Designing a minibinder against a Halogeometricum borinquense acetyltransferase

The target is an acetyltransferase from Halogeometricum borinquense: MSVRRARPGEYETLSRLQSFLAEPAPDLLAAADVVGTVFVSTAHRNRPVGYLLAVASDDGCHVAELVVHPEYRRTGRARDLLEALFDERPAESAVTVTVAAGNDAARSLYESVGFEESDCRPGYFDNDDAVVYRRTVE

We start from this 79-residue minibinder: MLPEEVALNVAKKVARDTGVEITPEIEEKLLEFAKTKRGKKLVDKFLRKLRDYKENDPGNYPEKAKEALEELIRAVLEN

In silico complex, binder last:
Amino acid sequence: MSVRRARPGEYETLSRLQSFLAEPAPDLLAAADVVGTVFVSTAHRNRPVGYLLAVASDDGCHVAELVVHPEYRRTGRARDLLEALFDERPAESAVTVTVAAGNDAARSLYESVGFEESDCRPGYFDNDDAVVYRRTVE
Amino acid sequence: MLPEEVALNVAKKVARDTGVEITPEIEEKLLEFAKTKRGKKLVDKFLRKLRDYKENDPGNYPEKAKEALEELIRAVLEN
């Protein structure tokens, strides 16, 4: 398994992966090379099978999208994507991510890589609250 | 759907890159505006312009990005 920055020309592949998200932001992904940072998780022949899209924030960055193709889940790829982001962040900077309160799998993942719950936004999603997770990079 | 905090962070990123000042008043109004359906549509249009400029006219991207951001800010202040 390997993680790298997304390459020019990969938008169509990433757009197909984006379709697995419940709340995709297509125009954000299309502009990500100028407004954000995209890491990809690669499989055979360097093919992206997951990505993480981060945008800068006042005290660090925010994970706006994180997706792994369903056939490649539970292989540690989402963890590897998060670790690649952490490795590129300055020490003491923050990383945040927002998740539906009922998404137990995502919450377990974030907690396992050092995120801690920092806020709750009741009713933020249709039929669920949002939980904001935060990690300070060491 | 693009969260309003992401919309604000994107605008601030472009502002830093282009030298546009975003005052606390503009931050507050942009955050409120981006909670609305109309605001999210205008932020999406802003993002499409940035992509188009970078892809089709990269030598002029900084000035075009600045112009697009100023247009978004005007829309925010007029609502």

Every structure and outcome here is computed rather than measured, so any of them may be mistaken.

1. Our first step changes the binder from N to A at position 9, K to R at 12, R to H at 48 and Y to K at 61. Predicted binding is far weaker. The original residues touch target A56, S57 and V34 and form salt bridges with target D58 and D27. The variant cannot be placed reliably, so we cannot tell which loss matters.

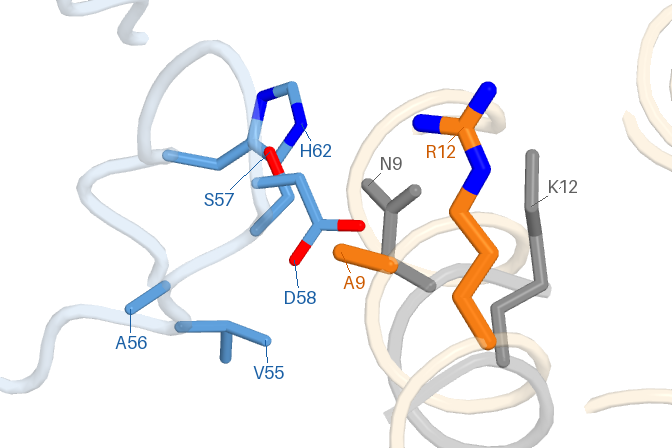
N to A at position 9 and K to R at 12 near target A56, S57 and D58, with old side chains gray, new ones orange and target residues blue. Here and below, any dashes link polar atoms that lie close in one sampled model; the description keeps to bonds found in a majority of the models.

2. Back on the starting design, we try E to Y at position 4, K to V at 12, K to Q at 13 and L to F at 47. This is predicted to be very damaging. Binder L47, in helix 3, nestles against target D27, L28, A31 and V35. A ring may fit poorly there, but with four substitutions and no dependable pose, that is a guess.

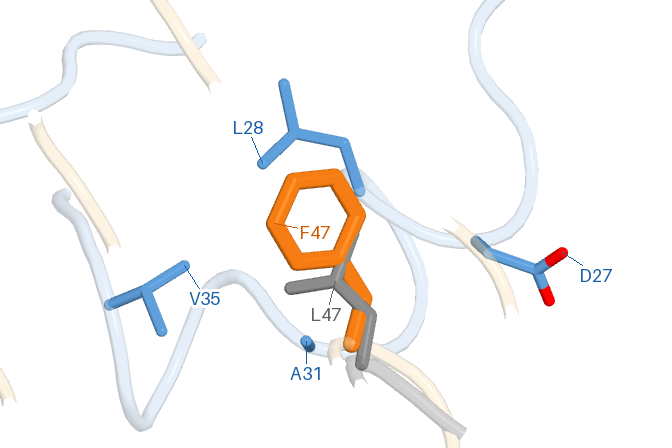
L to F at position 47, beside target D27, L28, A31 and V35.

3. Next come L to I at position 2, P to H at 3, L to A at 47 and L to I at 50. The predicted effect is strongly negative, and no clear binding mode emerges. Binder L2 and L47 both rest on target L28, so altering them together may undo a shared hydrophobic patch.

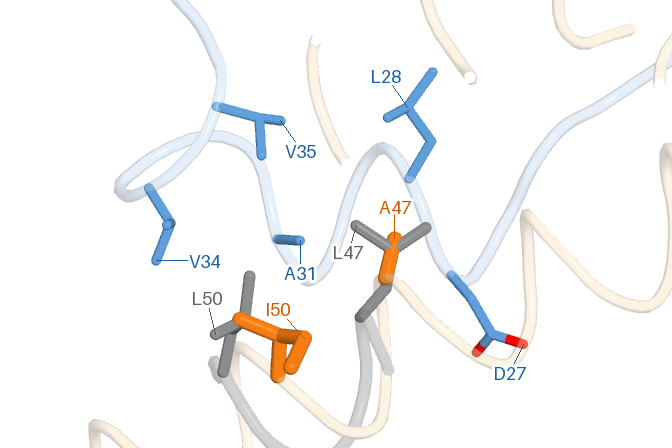
L to A at position 47 and L to I at 50, near target L28, A31, V34 and V35.

4. We combine M to Y at position 1, R to L at 16, L to N at 47 and L to I at 50. The variant is far inferior by the score, and its placement is uncertain. Binder M1 originally makes backbone hydrogen bonds to target E23 and P24, while the new N47 puts a polar group at a mostly nonpolar contact. Either site could contribute.

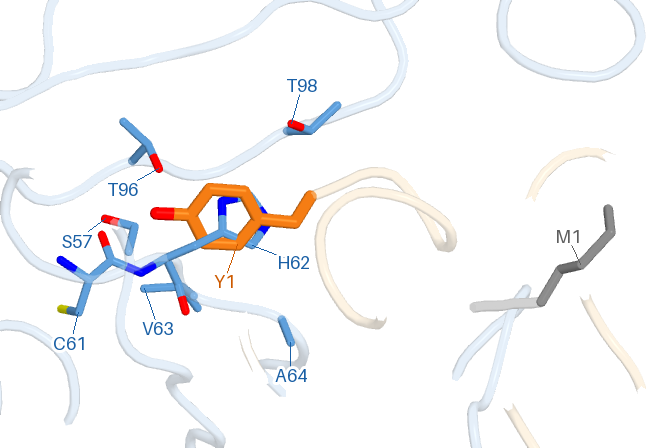
M to Y at position 1, overlaid on the earlier pose, with target H62, A64 and T98.

5. A single substitution, R to Y at position 16, is computed to be highly unfavorable. This helix 1 arginine only grazes target A56, and tyrosine finds no lasting partner. Elsewhere, binder L2 loses target L28 and binder R51 loses target A31, suggesting an indirect effect.

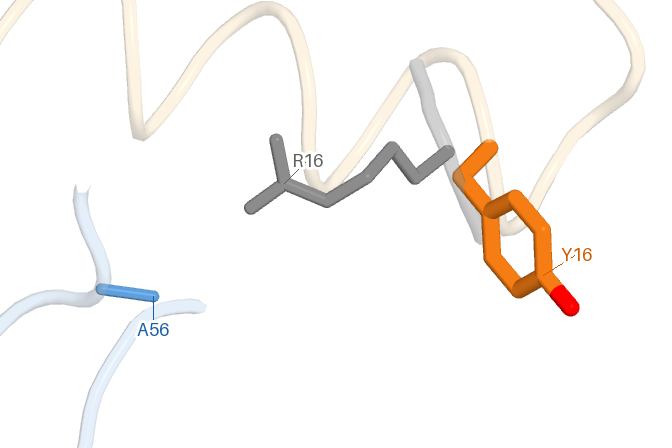
R to Y at position 16, near target A56.

6. With K to R at position 13, predicted binding is weaker. Both side chains lie against target V35. Binder E4 and N9 gain contacts, but binder K12 loses its salt bridge to target D58, which may outweigh them.

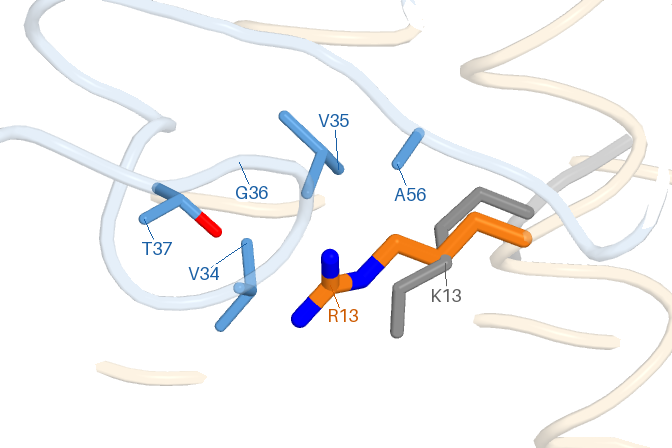
K to R at position 13, near target V34, V35 and A56.

7. Now take P to L at position 3, N to L at 9, R to Y at 48 and K to V at 54. Together they are predicted to be severely damaging. Both leucines add packing, and binder V54 still touches target V34. However, the salt bridge from binder position 48 to target D27 disappears, one possible cost.

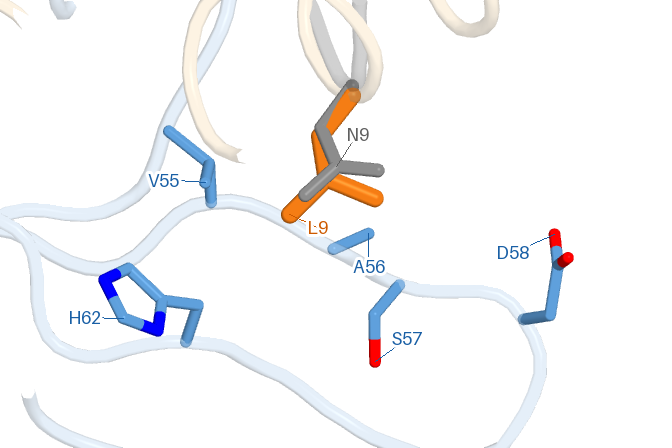
N to L at position 9, beside target V55, A56 and S57.

8. K to M at position 54, alone, has a large negative predicted effect. Either residue reaches from helix 3 to target V34, and although binder L47 slips off target V35, the contacts do not really explain so large a drop.

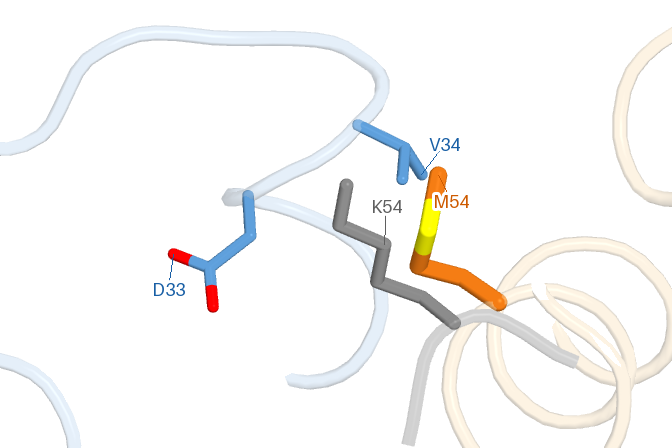
K to M at position 54, beside target D33 and V34.

9. N to L at position 9, now by itself, is predicted to be advantageous and gives us a new running best. Asparagine touches target A56 and S57, whereas leucine meets target V55, S57 and H62, and binder L2 gains target A25. A longer nonpolar side chain probably covers these target strands better, a benefit apparently masked in step 7.

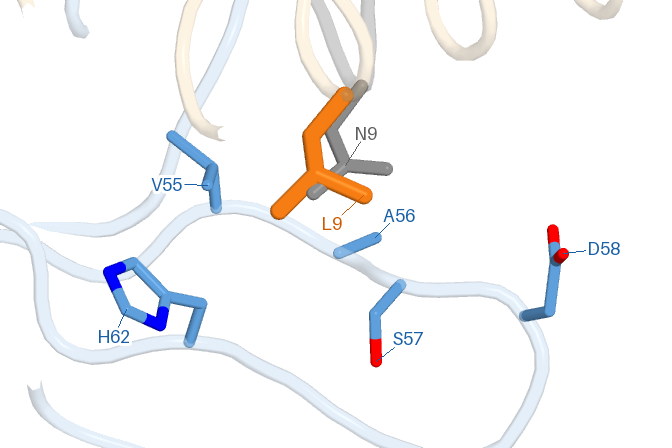
N to L at position 9, among target V55, S57 and H62.

10. Carrying L9 forward, we try R to S at position 51. It is predicted to be tolerated, and the running best stands. Serine keeps the contacts with target A30 and A31, so these seem not to need a long side chain.

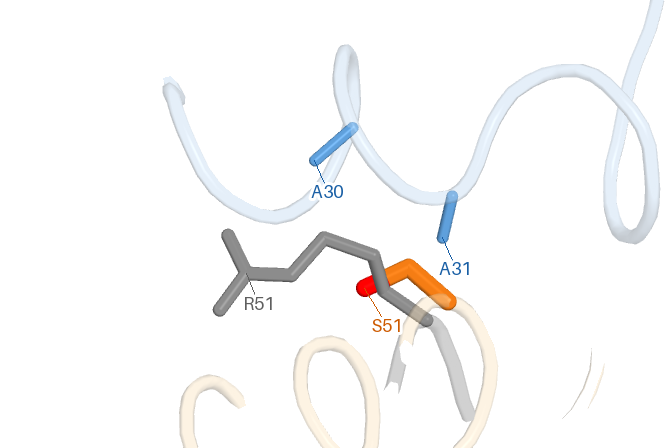
R to S at position 51, beside target A30 and A31.

11. This step brings P to A at position 3, K to Q at 13 and D to N at 44. The set is computed to be favorable, and we keep all three. Binder N44 still touches target D27 but no longer sets one negative charge against another. That relief is a plausible cause, though not an isolated one. Binder E5 also gains a hydrogen bond to target T98, while position 13 lets go of target V35.

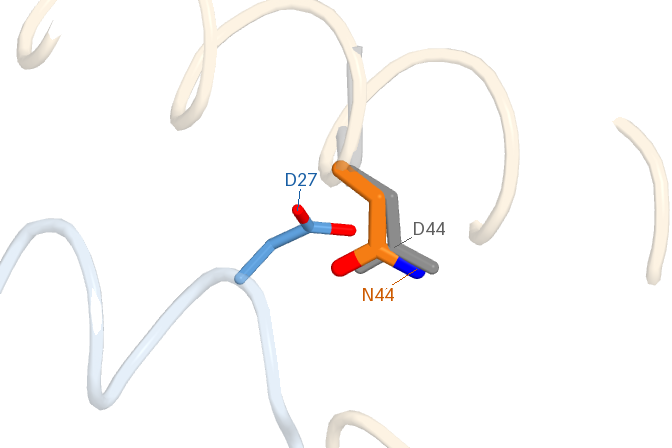
D to N at position 44, beside target D27.

12. We then make L to G at position 9, N to D at 44 and L to R at 47. Predicted binding is much weaker, with no trustworthy pose. The substitutions remove two packing leucines and restore the acid near target D27, and all may hurt.

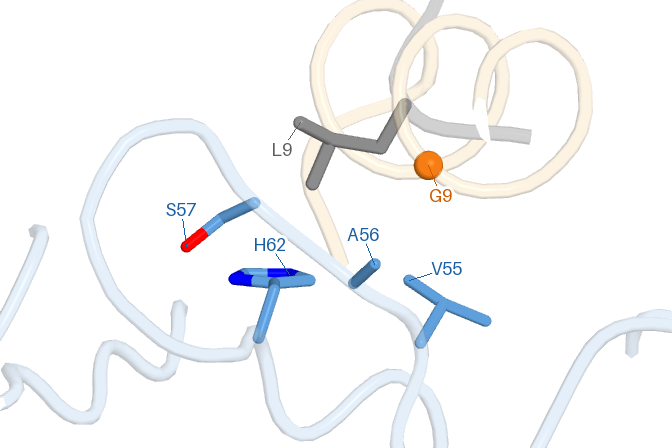
L to G at position 9, near target V55, S57 and H62.

13. Consider L to V at position 9, L to M at 47 and K to E at 54. By the score, this is greatly inferior. The binder shifts: V9 retains only target V55, M47 only target D27, and M1 loses its backbone hydrogen bonds to target E23 and P24.

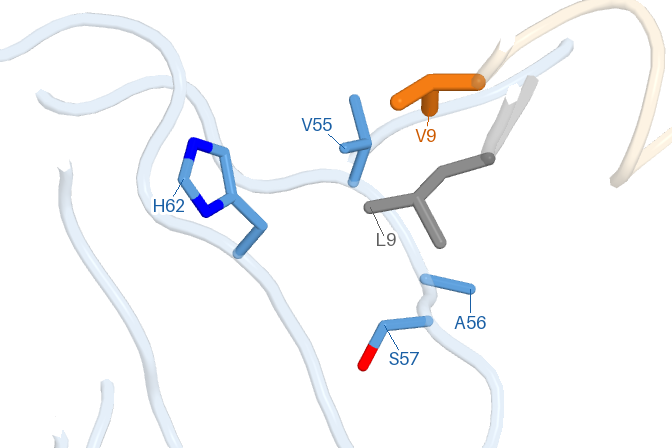
L to V at position 9, near target V55, S57 and H62.

14. L to E at position 9 is computed to be unfavorable. Glutamate keeps target S57 but gives up V55 and H62, and it lands near target D58. Lost packing and charge repulsion are both likely costs.

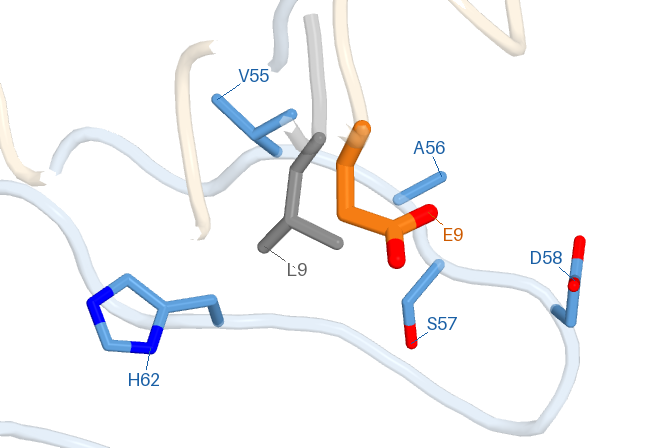
L to E at position 9, near target V55, S57, D58 and H62.

15. Next are M to S at position 1, A to P at 3, R to K at 51 and E to D at 55. The predicted effect is positive, making this the running best. Binder K51 keeps target A30 and A31 and adds a salt bridge to target D33, perhaps offsetting the approach of binder D55 to that same acid. New hydrogen bonds join binder E5 to target H62 and binder Q13 to the backbone of target V35. No one substitution can take the credit.

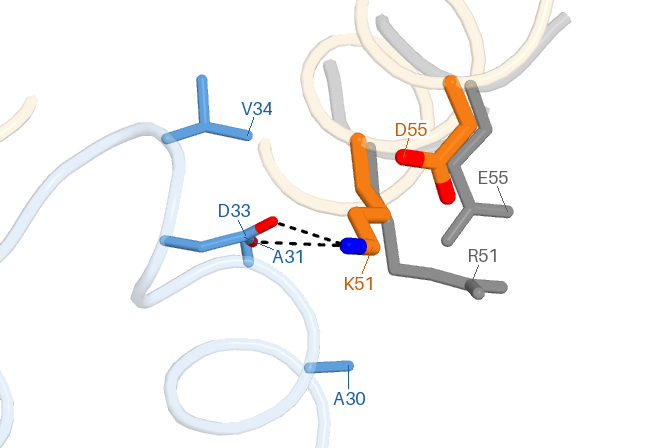
R to K at position 51 and E to D at 55, near target A30, A31 and D33.

16. We try S to P at position 1, Q to K at 13, N to E at 44 and K to R at 51. The result is inferior by the score. Binder R51 preserves the bridge to target D33, but P1 loses the backbone hydrogen bond to target P24, and E44 again puts an acid beside target D27. Either could matter.

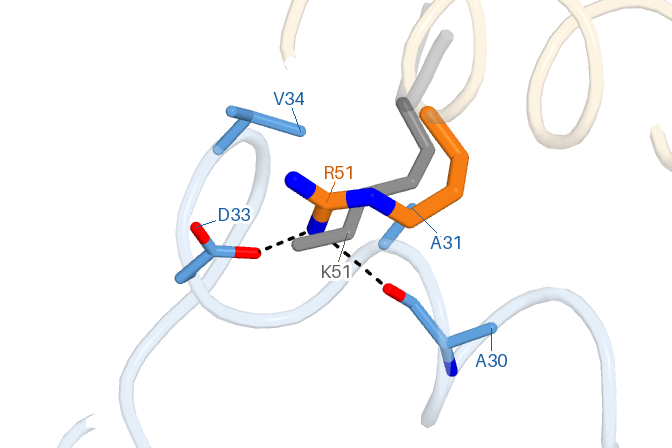
K to R at position 51, near target A30 and D33.

17. On its own, L to V at position 9 is predicted to be damaging. Valine holds target V55 and S57 but seems too short to reach H62, and binder V6 also loses target V55.

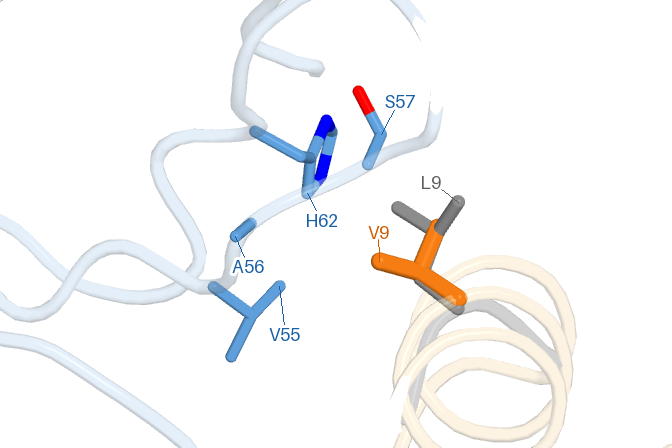
L to V at position 9, with target V55, S57 and H62.

18. For R to I at position 16, the predicted effect is about neutral, so we retain arginine. Isoleucine gives up a salt bridge to target D58 and makes no stable contact. New packing elsewhere, including binder V10 on target V55, may compensate.

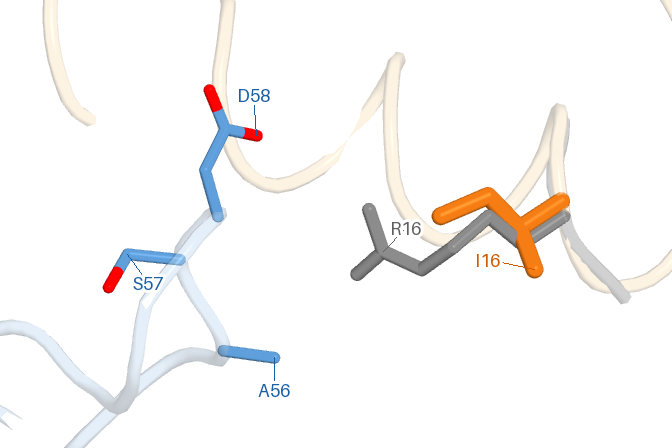
R to I at position 16, near target A56, S57 and D58.

19. We combine R to H at position 16, L to K at 47, K to M at 51 and K to I at 54. This is computed to be very unfavorable, and no convincing complex forms in the model. The residues bridging to target D58 and D33 are gone, and a charge replaces the leucine on target L28, but we cannot separate these effects.

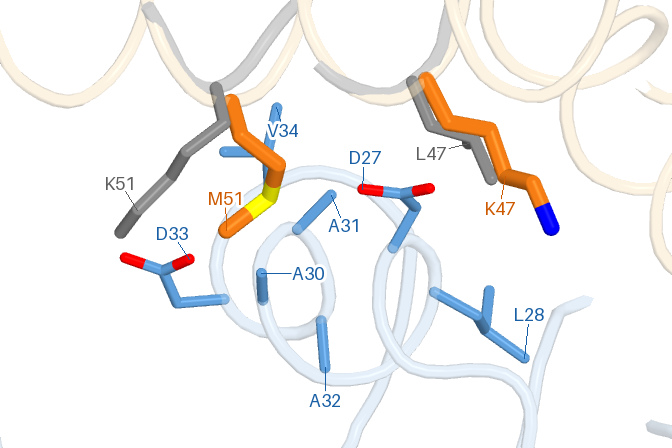
K to M at position 51 and L to K at 47, overlaid on the earlier pose, near target D27, L28 and D33.

The best design overall comes from step 15, with a confidently modelled interface and far stronger predicted binding than the start. It carries M to S at position 1, N to L at 9, K to Q at 13, D to N at 44, R to K at 51 and E to D at 55.

Here is its sequence: SLPEEVALLVAKQVARDTGVEITPEIEEKLLEFAKTKRGKKLVNKFLRKLKDYKDNDPGNYPEKAKEALEELIRAVLEN

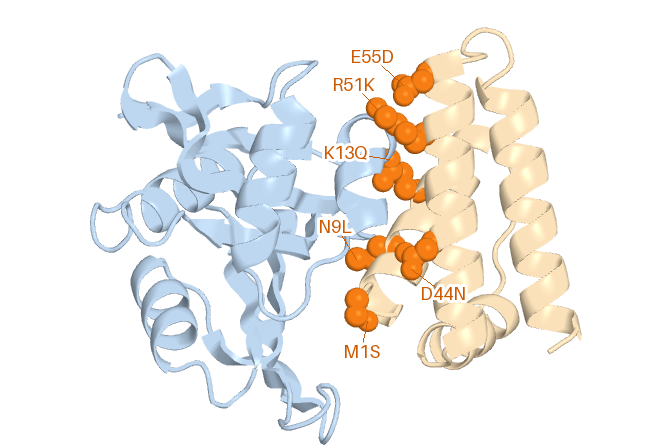
The final complex, with the target pale blue, the binder pale orange and side chains that differ from the start as orange spheres.

So what does this target want? Along binder helix 1 and the loop before it, the predictions favor nonpolar packing. The clearest case is leucine at 9, against target V55, S57 and H62, where asparagine, valine and glutamate each fare worse. Binder L2, V6 and V10 extend that surface, flanked by salt bridges from binder E5 to target R121 and from binder K12 and R16 to target D58.

Along helix 3, the favored design meets target D27 with neutral N44 and positive R48, target D33 with K51, and target L28 with L47. These preferences rest mostly on combined substitutions, and position 51 also tolerates serine in place of arginine. Binder K54, on target V34, does far better than methionine.

The predictions argue against acids at binder positions 9 and 44, arginine at 13 and tyrosine at 16. They also suggest keeping L47: every variant replacing it fares far worse, though each carries other substitutions too.